The target is the small subunit of exodeoxyribonuclease 7 from a Clostridiales bacterium; the sequence used may be one domain of it.
Target: MAEKRKKEPEKMTFEEASARLEEIVNTLETGAEPLDKMLALYEEGTALLRRANALLSDAEARVQKVTPEGETVPFEG
The starting binder is a nanobody of 126 residues, numbered here straight along the chain rather than by an antibody scheme.
Starting binder: QVQLVESGGGLVQAGDSLRLSCAASGRTSSLKTVAWFRQAPGKEREFVAAILLLFGQTYYADSVRGRFTISKDNAKNTVNLRMNSLKSEDTAIYYCAAANRVVLDPHTLEGKIDYWGQGTQVTVSS

A model of the two together, with the target as the first chain:
Amino acid sequence: MAEKRKKEPEKMTFEEASARLEEIVNTLETGAEPLDKMLALYEEGTALLRRANALLSDAEARVQKVTPEGETVPFEG
Amino acid sequence: QVQLVESGGGLVQAGDSLRLSCAASGRTSSLKTVAWFRQAPGKEREFVAAILLLFGQTYYADSVRGRFTISKDNAKNTVNLRMNSLKSEDTAIYYCAAANRVVLDPHTLEGKIDYWGQGTQVTVSS
Repeated sequence: MAEKRKKEPEKMTFEEASARLEEIVNTLETGAEPLDKMLALYEEGTALLRRANALLSDAEARVQKVTPEGETVPFEG
Repeated sequence: QVQLVESGGGLVQAGDSLRLSCAASGRTSSLKTVAWFRQAPGKEREFVAAILLLFGQTYYADSVRGRFTISKDNAKNTVNLRMNSLKSEDTAIYYCAAANRVVLDPHTLEGKIDYWGQGTQVTVSS
């Protein structure tokens, strides 16, 4: 059985990053993996959070541009 | 299965600070996201702040950013909301809320809440 290829966080969609982060959280909460693997998962989780936050921030900026007449959505970055 | 109890509400003057605490009991190991919402008279309930329990990532509504701080107190197993520079428009019932899921988008969070507290009144007089 072929191993799944890990997609780099910077290439993930918001949904992909969210799903992977949920998986990582569940694994970390069990405490069943070796320490080195747990540390690697935590580092991956941190990168996924950065990716998800960037995507959310970018989406908010695009909403501002779509309504230029001053009827702005109240999201300031 | 999970019970959330807020404390720390009260009557304060504009410009004052207040600290709310949310204590969770029961099967709390399933909780992944904790948040504060508020509802002012005649208004719909709105998001205030959230924290992802494992990673500590926080999110804030624009109206409170820079004035409110959400944090986790692991020693007391509470999630706190420190509210500085309070304004009359902050007057509301504040609800602690928690989800069994990681929620990364505050705009969808309310629909994903599994547990709600009973709320605590915060009144800010001028």

The site lies on helical parts of the target. Much of it is greasy: F14, L21, V25, L28, L49 and L56, with Y42 and G45 alongside. Its edges are more polar, with the acids E22 and E29 and the amide N53. In the starting model, binder F55 sits on L21, V25, Y42, G45 and L49, while binder L104 covers F14, S18 and L21. Binder K32 forms a salt bridge with E29, and binder Q57 and Y59 both hydrogen-bond to N53. Every structure and every outcome below is computed; nobody has yet checked any of them at the bench.

Round 1 starts from that binder. Q57 touches L49 and N53 of the target, and D105 touches F14 and L56. If I introduce Q57E and D105N together, does predicted binding go down?

Result: No, it goes up, and both changes carry forward. E57 keeps the old contacts with L49 and N53. N105 stays on F14 but loses L56, Y59 gains packing on N53, and L54 lets go of V25. Perhaps a neutral side chain suits greasy F14 better than a charged one, but the contacts don't show which change helps.

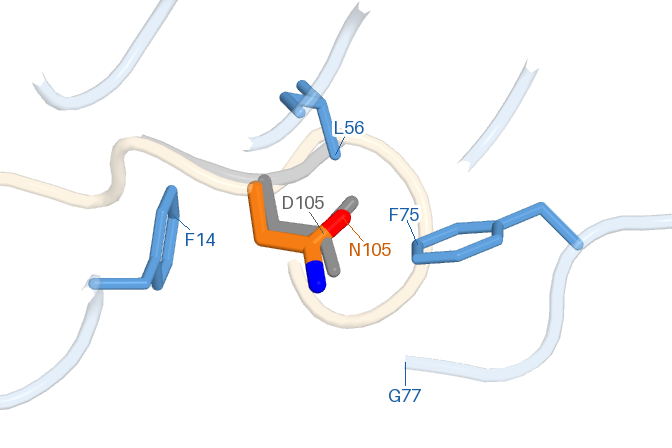
Close-up of D105N near target residues F14, L56, F75 and G77, with the old side chain in gray, the new one in orange and the target in blue. These views use one predicted model apiece and draw its polar contacts as dashes; a bond that most other predictions lack is treated as absent in the text.

In round 2, the best design so far receives F55L in CDR2 and N105Y in CDR3. Is the F55L and N105Y variant predicted to strengthen or weaken binding to the target?

Result: Predicted to weaken it, by a large margin, so neither change is kept. F55 had covered L21, V25, Y42, G45 and L49, and N105 had rested on F14. The model can't place the new side chains reliably. Leucine is greasy too, but it is smaller than phenylalanine and has no ring, which may leave this patch poorly filled.

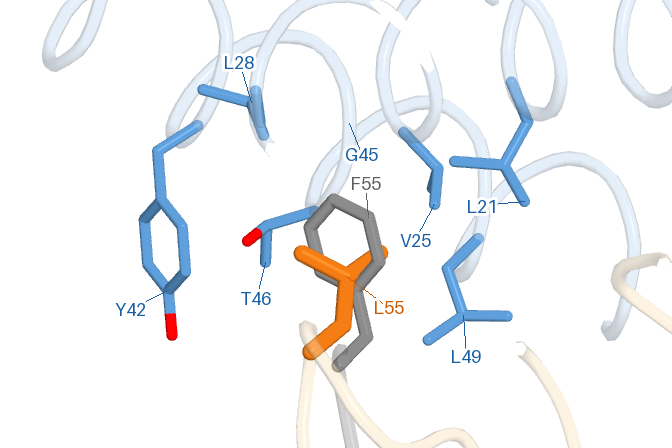
Close-up of F55L with target residues L21, V25, L28, Y42, G45, T46 and L49.

Round 3 turns to K32 in CDR1, which is paired with the acid E29, and L104 in CDR3, which lies against F14, S18 and L21. Is the combination of K32R and L104F expected to increase the affinity of the binder for the target?

Result: No; a large decrease is expected, and the best design so far stands. No trustworthy placement emerges for either new residue, so the old contacts can't be traced into the variant. Arginine keeps the positive charge, so the bulkier ring at 104 is one possible culprit, though the pair can't be separated.

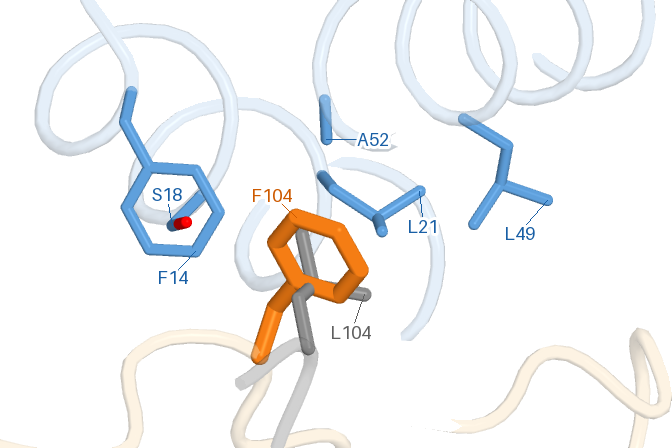
Close-up of L104F with target residues F14, S18, L21, L49 and A52.

Round 4 puts a hydroxyl on the ring at 55 and a charged amine at 104. Would F55Y with L104K be a step backward for this binder?

Result: Yes, predicted binding worsens greatly, and both changes are dropped. Before, F55 spanned L21, V25, Y42, G45 and L49, and L104 covered F14, S18 and L21. Afterwards the model settles on no dependable arrangement. Both changes bring polarity to mostly greasy surroundings, which probably costs binding, but their shares are unknown.

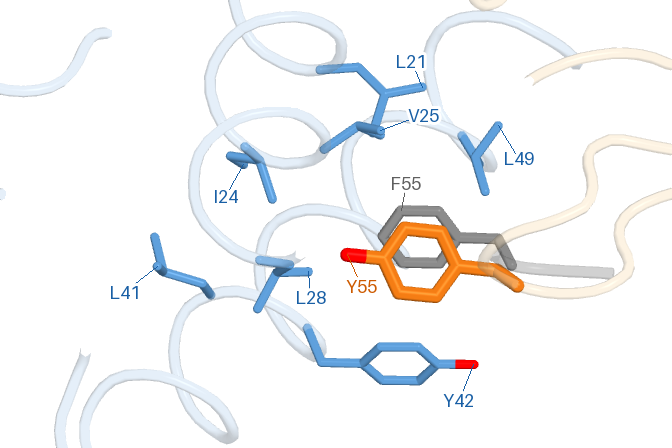
Close-up of F55Y, laid onto the earlier design's pose, with target residues L21, I24, V25, L28, L41, Y42 and L49.

In round 5, L54, which touches L28 and Y42 of the target, becomes tyrosine, and N105 gains a longer side chain. Is predicted binding preserved, improved or reduced following L54Y and N105Q?

Result: Reduced, and the best design so far is unchanged. The contact list alone wouldn't suggest it: Y54 keeps L28 and Y42 and adds V25 and E29, Q105 still rests on F14, and F55 gains T46. One loss is the hydrogen bond from V102's backbone to E22. These contacts don't clearly explain the drop.

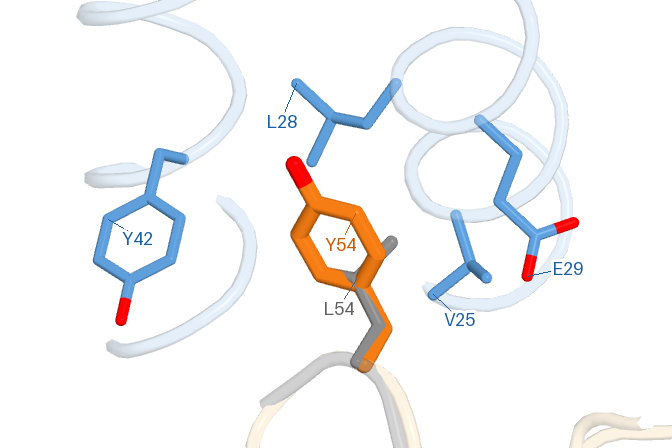
Close-up of L54Y with target residues V25, L28, E29 and Y42.

Round 6 works at two positions that make only slight contact: L52, near L49 of the target, and R101, near E22. Is the pair L52Y and R101N likely to strengthen binding?

Result: No, it probably weakens it severely, and neither change is kept. The variant has no reliable pose, so even those light contacts can't be followed. R101N removes a positive charge close to an acid, which may hurt, but L52Y also puts a bulkier, more polar side chain near L49.

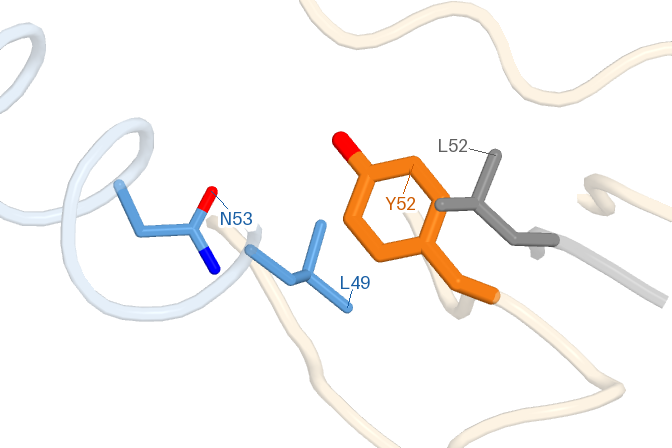
Close-up of L52Y with target residues L49 and N53.

Round 7 returns to K32, still paired with E29, and adds V102, which touches E22 and V25 and hydrogen-bonds to E22 through its backbone. If I introduce K32Y and V102H, does predicted binding go down?

Result: Yes, it drops a long way, and the best design so far remains in place. Neither tyrosine nor histidine is placed with any confidence. Tyrosine carries no positive charge, so it can't replace lysine's salt bridge with E29; that probably contributes, alongside whatever V102H does.

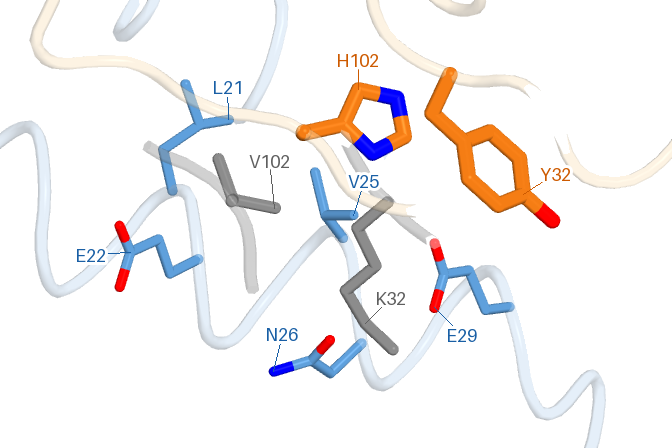
Close-up of V102H and K32Y with target residues L21, E22, V25, N26 and E29.

In round 8, F55L comes back, this time with N105D, which restores the starting residue at 105. Is this variant predicted to strengthen or weaken binding to the target?

Result: Predicted to weaken it, again by a large margin, so F55 and N105 stay. The model finds no firm position for L55 or D105. Since the starting binder has a confident interface with D105, the loss of the ring at 55 looks the likelier cause, though D105 was not tested alone here.

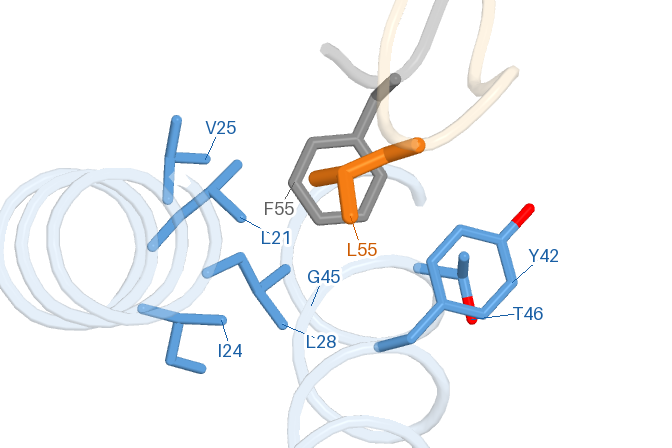
Close-up of F55L with target residues L21, I24, V25, L28, Y42, G45 and T46.

Round 9 pairs F55L with a charge reversal at position 57, where E57 touches L49 and hydrogen-bonds to N53. Are F55L and E57K together expected to increase the affinity of the binder for the target?

Result: No; a large decrease is expected, and both changes are rejected. The broad contact made by F55 and the E57 link to N53 have no reliable counterpart in the variant. The smaller, ringless side chain at 55 again offers a plausible reason, but the switch from negative to positive at 57 may add to it.

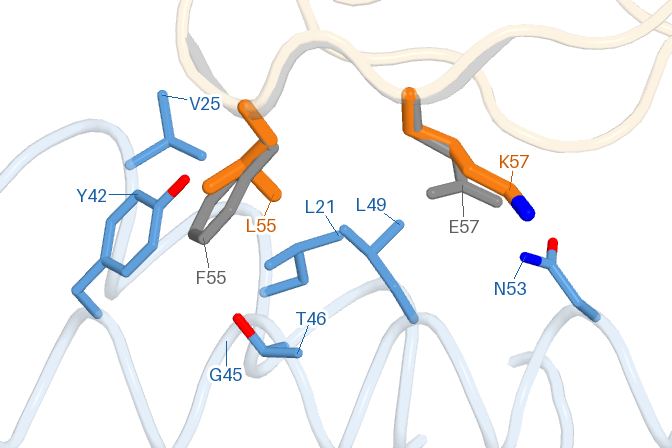
Close-up of F55L and E57K, laid onto the earlier design's pose, with target residues L21, V25, Y42, G45, T46, L49 and N53.

Round 10 stays in CDR2. L54 rests on L28 and Y42 of the target, while G56 has no steady contact with it. Would L54M with G56E be a step backward for this binder?

Result: No, a step forward in the predictions, and both changes carry forward. M54 keeps L28, gives up Y42 and gains V25 and E29. Methionine is greasy and flexible, which may suit this spot. E56 still has no steady target contact, so its part in the gain is unexplained.

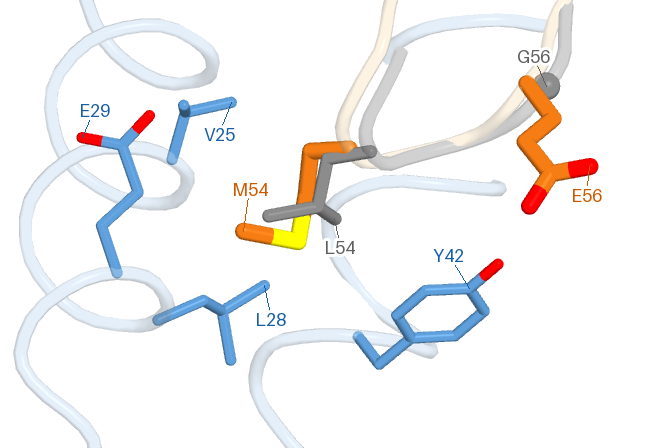
Close-up of L54M and G56E with target residues V25, L28, E29 and Y42.

Round 11 shortens the new methionine and replaces the arginine that lies lightly against E22. Is predicted binding preserved, improved or reduced following M54A and R101L?

Result: Reduced, and sharply, so M54 and R101 stay. A54 keeps V25 but loses L28 and E29, while L101 touches E22 as lightly as R101 did. Alanine's small side chain probably covers too little of the greasy surface, though losing the positive charge at 101 could also matter.

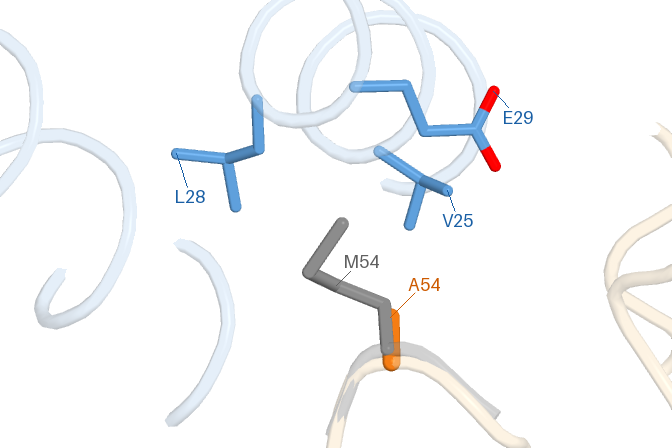
Close-up of M54A with target residues V25, L28 and E29.

In round 12, T33 in CDR1, which has no steady target contact, becomes methionine, and position 54 returns to its starting leucine. Is the pair T33M and M54L likely to strengthen binding?

Result: Yes, that is the likely effect, and both changes carry forward. L54 trades V25 and E29 for Y42, keeping L28. Elsewhere K32 packs on E29, L52 on L49 and R101 on E22, while V102's backbone bond to E22 and H107's hydrogen bond to E60 disappear. M33 itself has no steady contact, so any help it gives would be indirect.

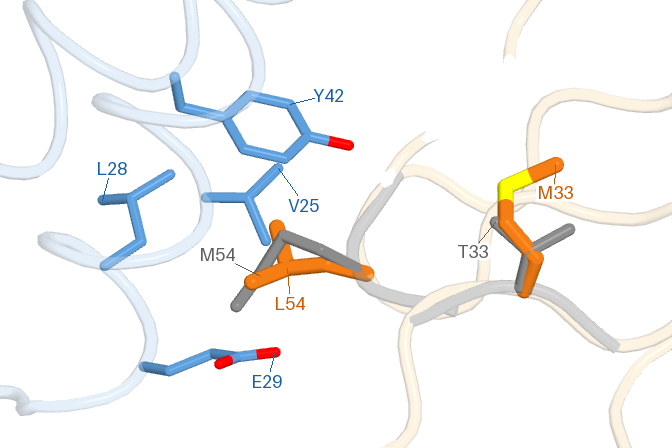
Close-up of M54L and T33M with target residues V25, L28, E29 and Y42.

Round 13 changes two neighbors in CDR2: L52, now packed on L49 of the target, and F55, which now also reaches L28. If I introduce L52P and F55L, does predicted binding go down?

Result: Yes, it falls steeply, and the best design so far is untouched. The modelled pose is too uncertain to show what either new residue contacts. Proline restricts the backbone, which may disturb the loop, while F55L again removes the ring; the round can't divide the blame.

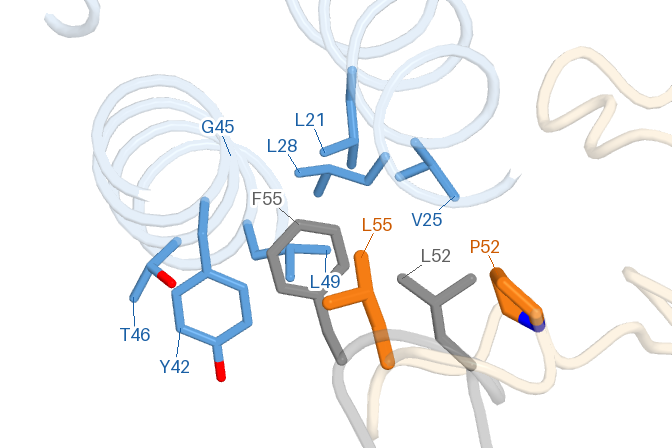
Close-up of F55L and L52P with target residues L21, V25, L28, Y42, G45, T46 and L49.

Round 14 visits the same two positions with different side chains. Is the L52R and F55I variant predicted to strengthen or weaken binding to the target?

Result: Predicted to weaken it greatly, so L52 and F55 remain. L52 had packed on L49, and F55 on L21, V25, L28, Y42, G45 and L49; neither replacement gets a dependable position. Arginine places a charge beside greasy L49, a probable cost, and isoleucine lacks phenylalanine's ring.

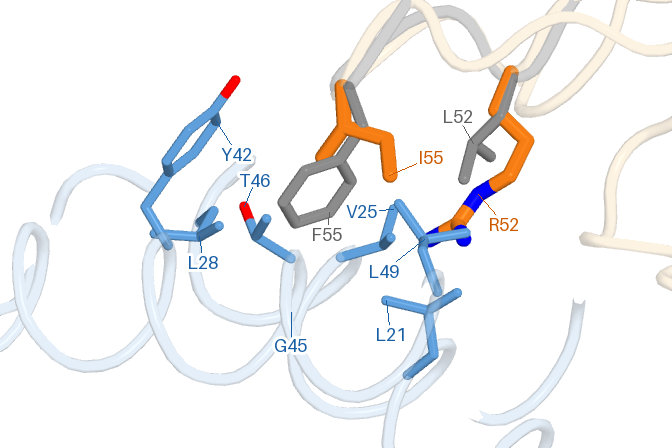
Close-up of F55I and L52R, laid onto the earlier design's pose, with target residues L21, V25, L28, Y42, G45, T46 and L49.

Round 15 restores the starting residues at two positions that had changed. Are M33T and E57Q together expected to increase the affinity of the binder for the target?

Result: No; a decrease is expected, and M33 and E57 are retained. Q57 keeps both the packing on L49 and the hydrogen bond to N53, and T33 has no steady contact. What disappears is packing by K32 on E29, L52 on L49 and R101 on E22. M33 may support those contacts indirectly, but the pair doesn't prove it.

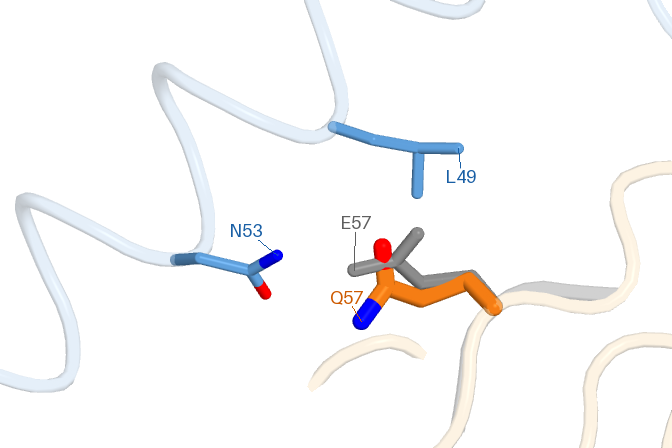
Close-up of E57Q with target residues L49 and N53.

In round 16, asparagine replaces both K32, which packs on V25 and is bridged to E29, and L54, which packs on L28 and Y42. Would K32N with L54N be a step backward for this binder?

Result: Yes, predicted binding worsens severely, and neither change is kept. N32 still touches V25 but loses E29. N54 gains a hydrogen bond to E29 but gives up L28 and Y42. Neutral, polar asparagine probably can't make up for a lost charge pair and lost greasy contact.

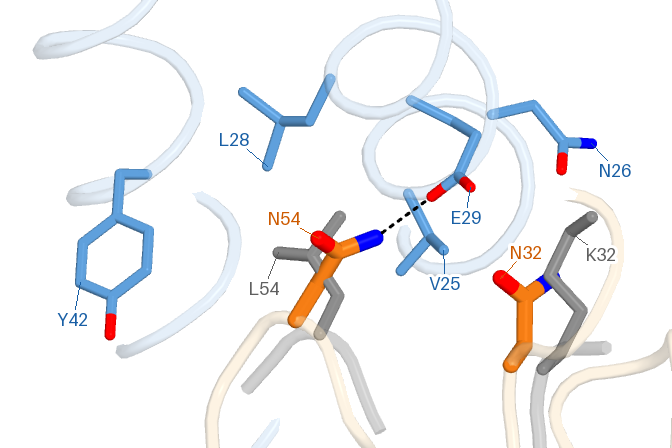
Close-up of L54N and K32N with target residues V25, N26, L28, E29 and Y42.

Round 17 adds a positive charge at L31, which lies lightly against E29, and a large aromatic at L104, which covers F14, S18, L21 and L49. Is predicted binding preserved, improved or reduced following L31R and L104W?

Result: Reduced by a large margin, so both leucines stay. R31 still only grazes E29. W104 keeps F14 and L49, adds A52 and hydrogen bonds to N53 and, through its backbone, to S18, but loses its packing on S18 and L21. Y59 loses its bond to N53, N105 loses L56, and L54 swaps Y42 for V25. Tryptophan's bulk may displace these neighbors.

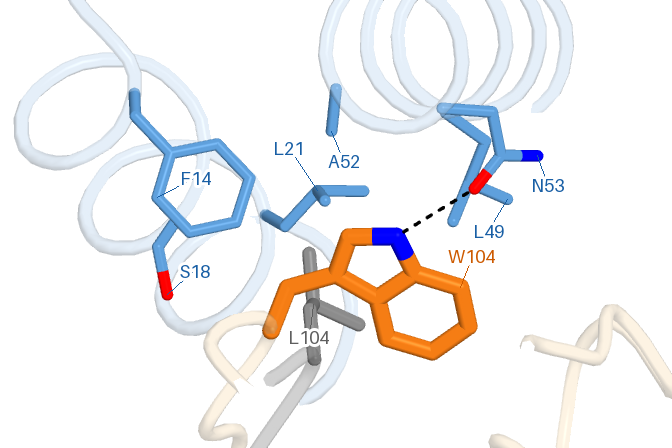
Close-up of L104W with target residues F14, S18, L21, L49, A52 and N53.

Round 18 alters both CDR2 residues that hydrogen-bond to N53: E57, which also packs on L49, and Y59. Is the pair E57R and Y59L likely to strengthen binding?

Result: No, it probably weakens it badly, and the best design so far keeps E57 and Y59. The variant has no pose worth trusting, so neither link to N53 can be confirmed. Leucine has no polar group with which to replace tyrosine's hydrogen bond, a likely part of the loss, while E57R reverses a charge at the same time.

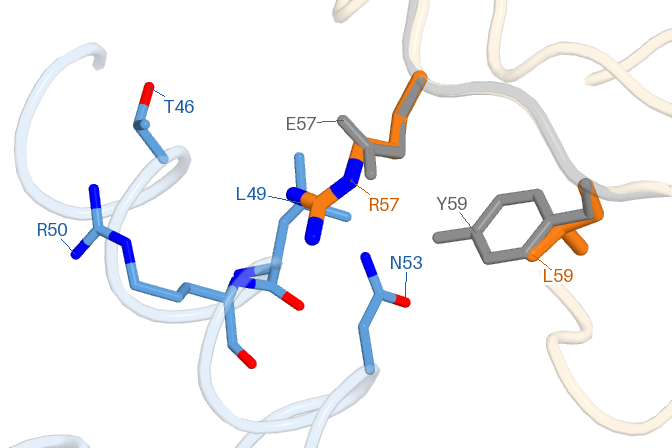
Close-up of E57R and Y59L, laid onto the earlier design's pose, with target residues T46, L49, R50 and N53.

The overall best is therefore the design from round 12, which differs from the starting binder by T33M, G56E, Q57E and D105N. Its predicted binding is far stronger than the start's, and its modelled interface is confident.
Final binder: QVQLVESGGGLVQAGDSLRLSCAASGRTSSLKMVAWFRQAPGKEREFVAAILLLFEETYYADSVRGRFTISKDNAKNTVNLRMNSLKSEDTAIYYCAAANRVVLNPHTLEGKIDYWGQGTQVTVSS

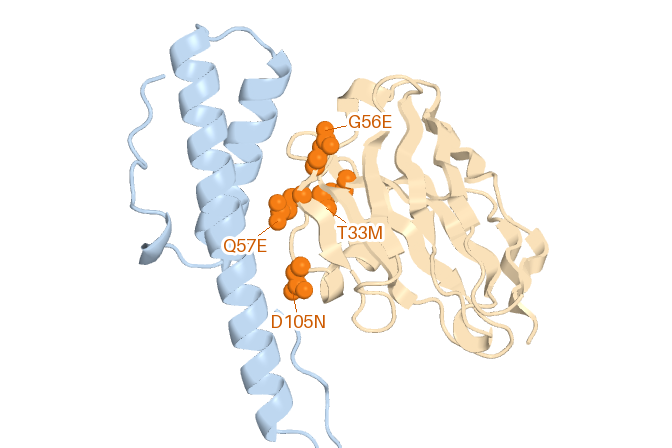
The whole final complex, with the target in pale blue, the binder in pale orange and the side chains that differ from the start shown as orange spheres.

What does this target want from a binder? The predictions favor a greasy center with well-placed polar partners around it. At 55 they favor phenylalanine against L21, V25, L28, Y42, G45 and L49; leucine, isoleucine and tyrosine all appear in variants that fall far behind, though always beside another change. At 104 they favor leucine against F14, S18, L21 and L49, since the rounds with phenylalanine, tryptophan or lysine also fail badly. Position 54 takes leucine or methionine, while alanine, asparagine and tyrosine accompany losses. L52 is best left as leucine on L49.

Around that center, lysine at 32 answers E29, and no replacement tried there, even arginine, does well. Arginine at 101 faces E22, where it forms a salt bridge in the final model, and V102 packs beside it on E22 and V25. Glutamate at 57 and tyrosine at 59 both bond to N53; positive charges at 57 appear only in variants that fall far behind. Asparagine at 105 sits on F14 and L56, and is favored over the aspartate, glutamine and tyrosine tried there, again with partners that blur the verdict. M33 and E56 arrive in improved designs without steady contacts of their own, so their value remains uncertain.

The things to avoid, then, are shrinking or polarizing the greasy center, crowding position 104, and giving up the positive charges that face E22 and E29. A longer contact list is no guarantee either: L54Y with N105Q gains several contacts and is still predicted to bind less well.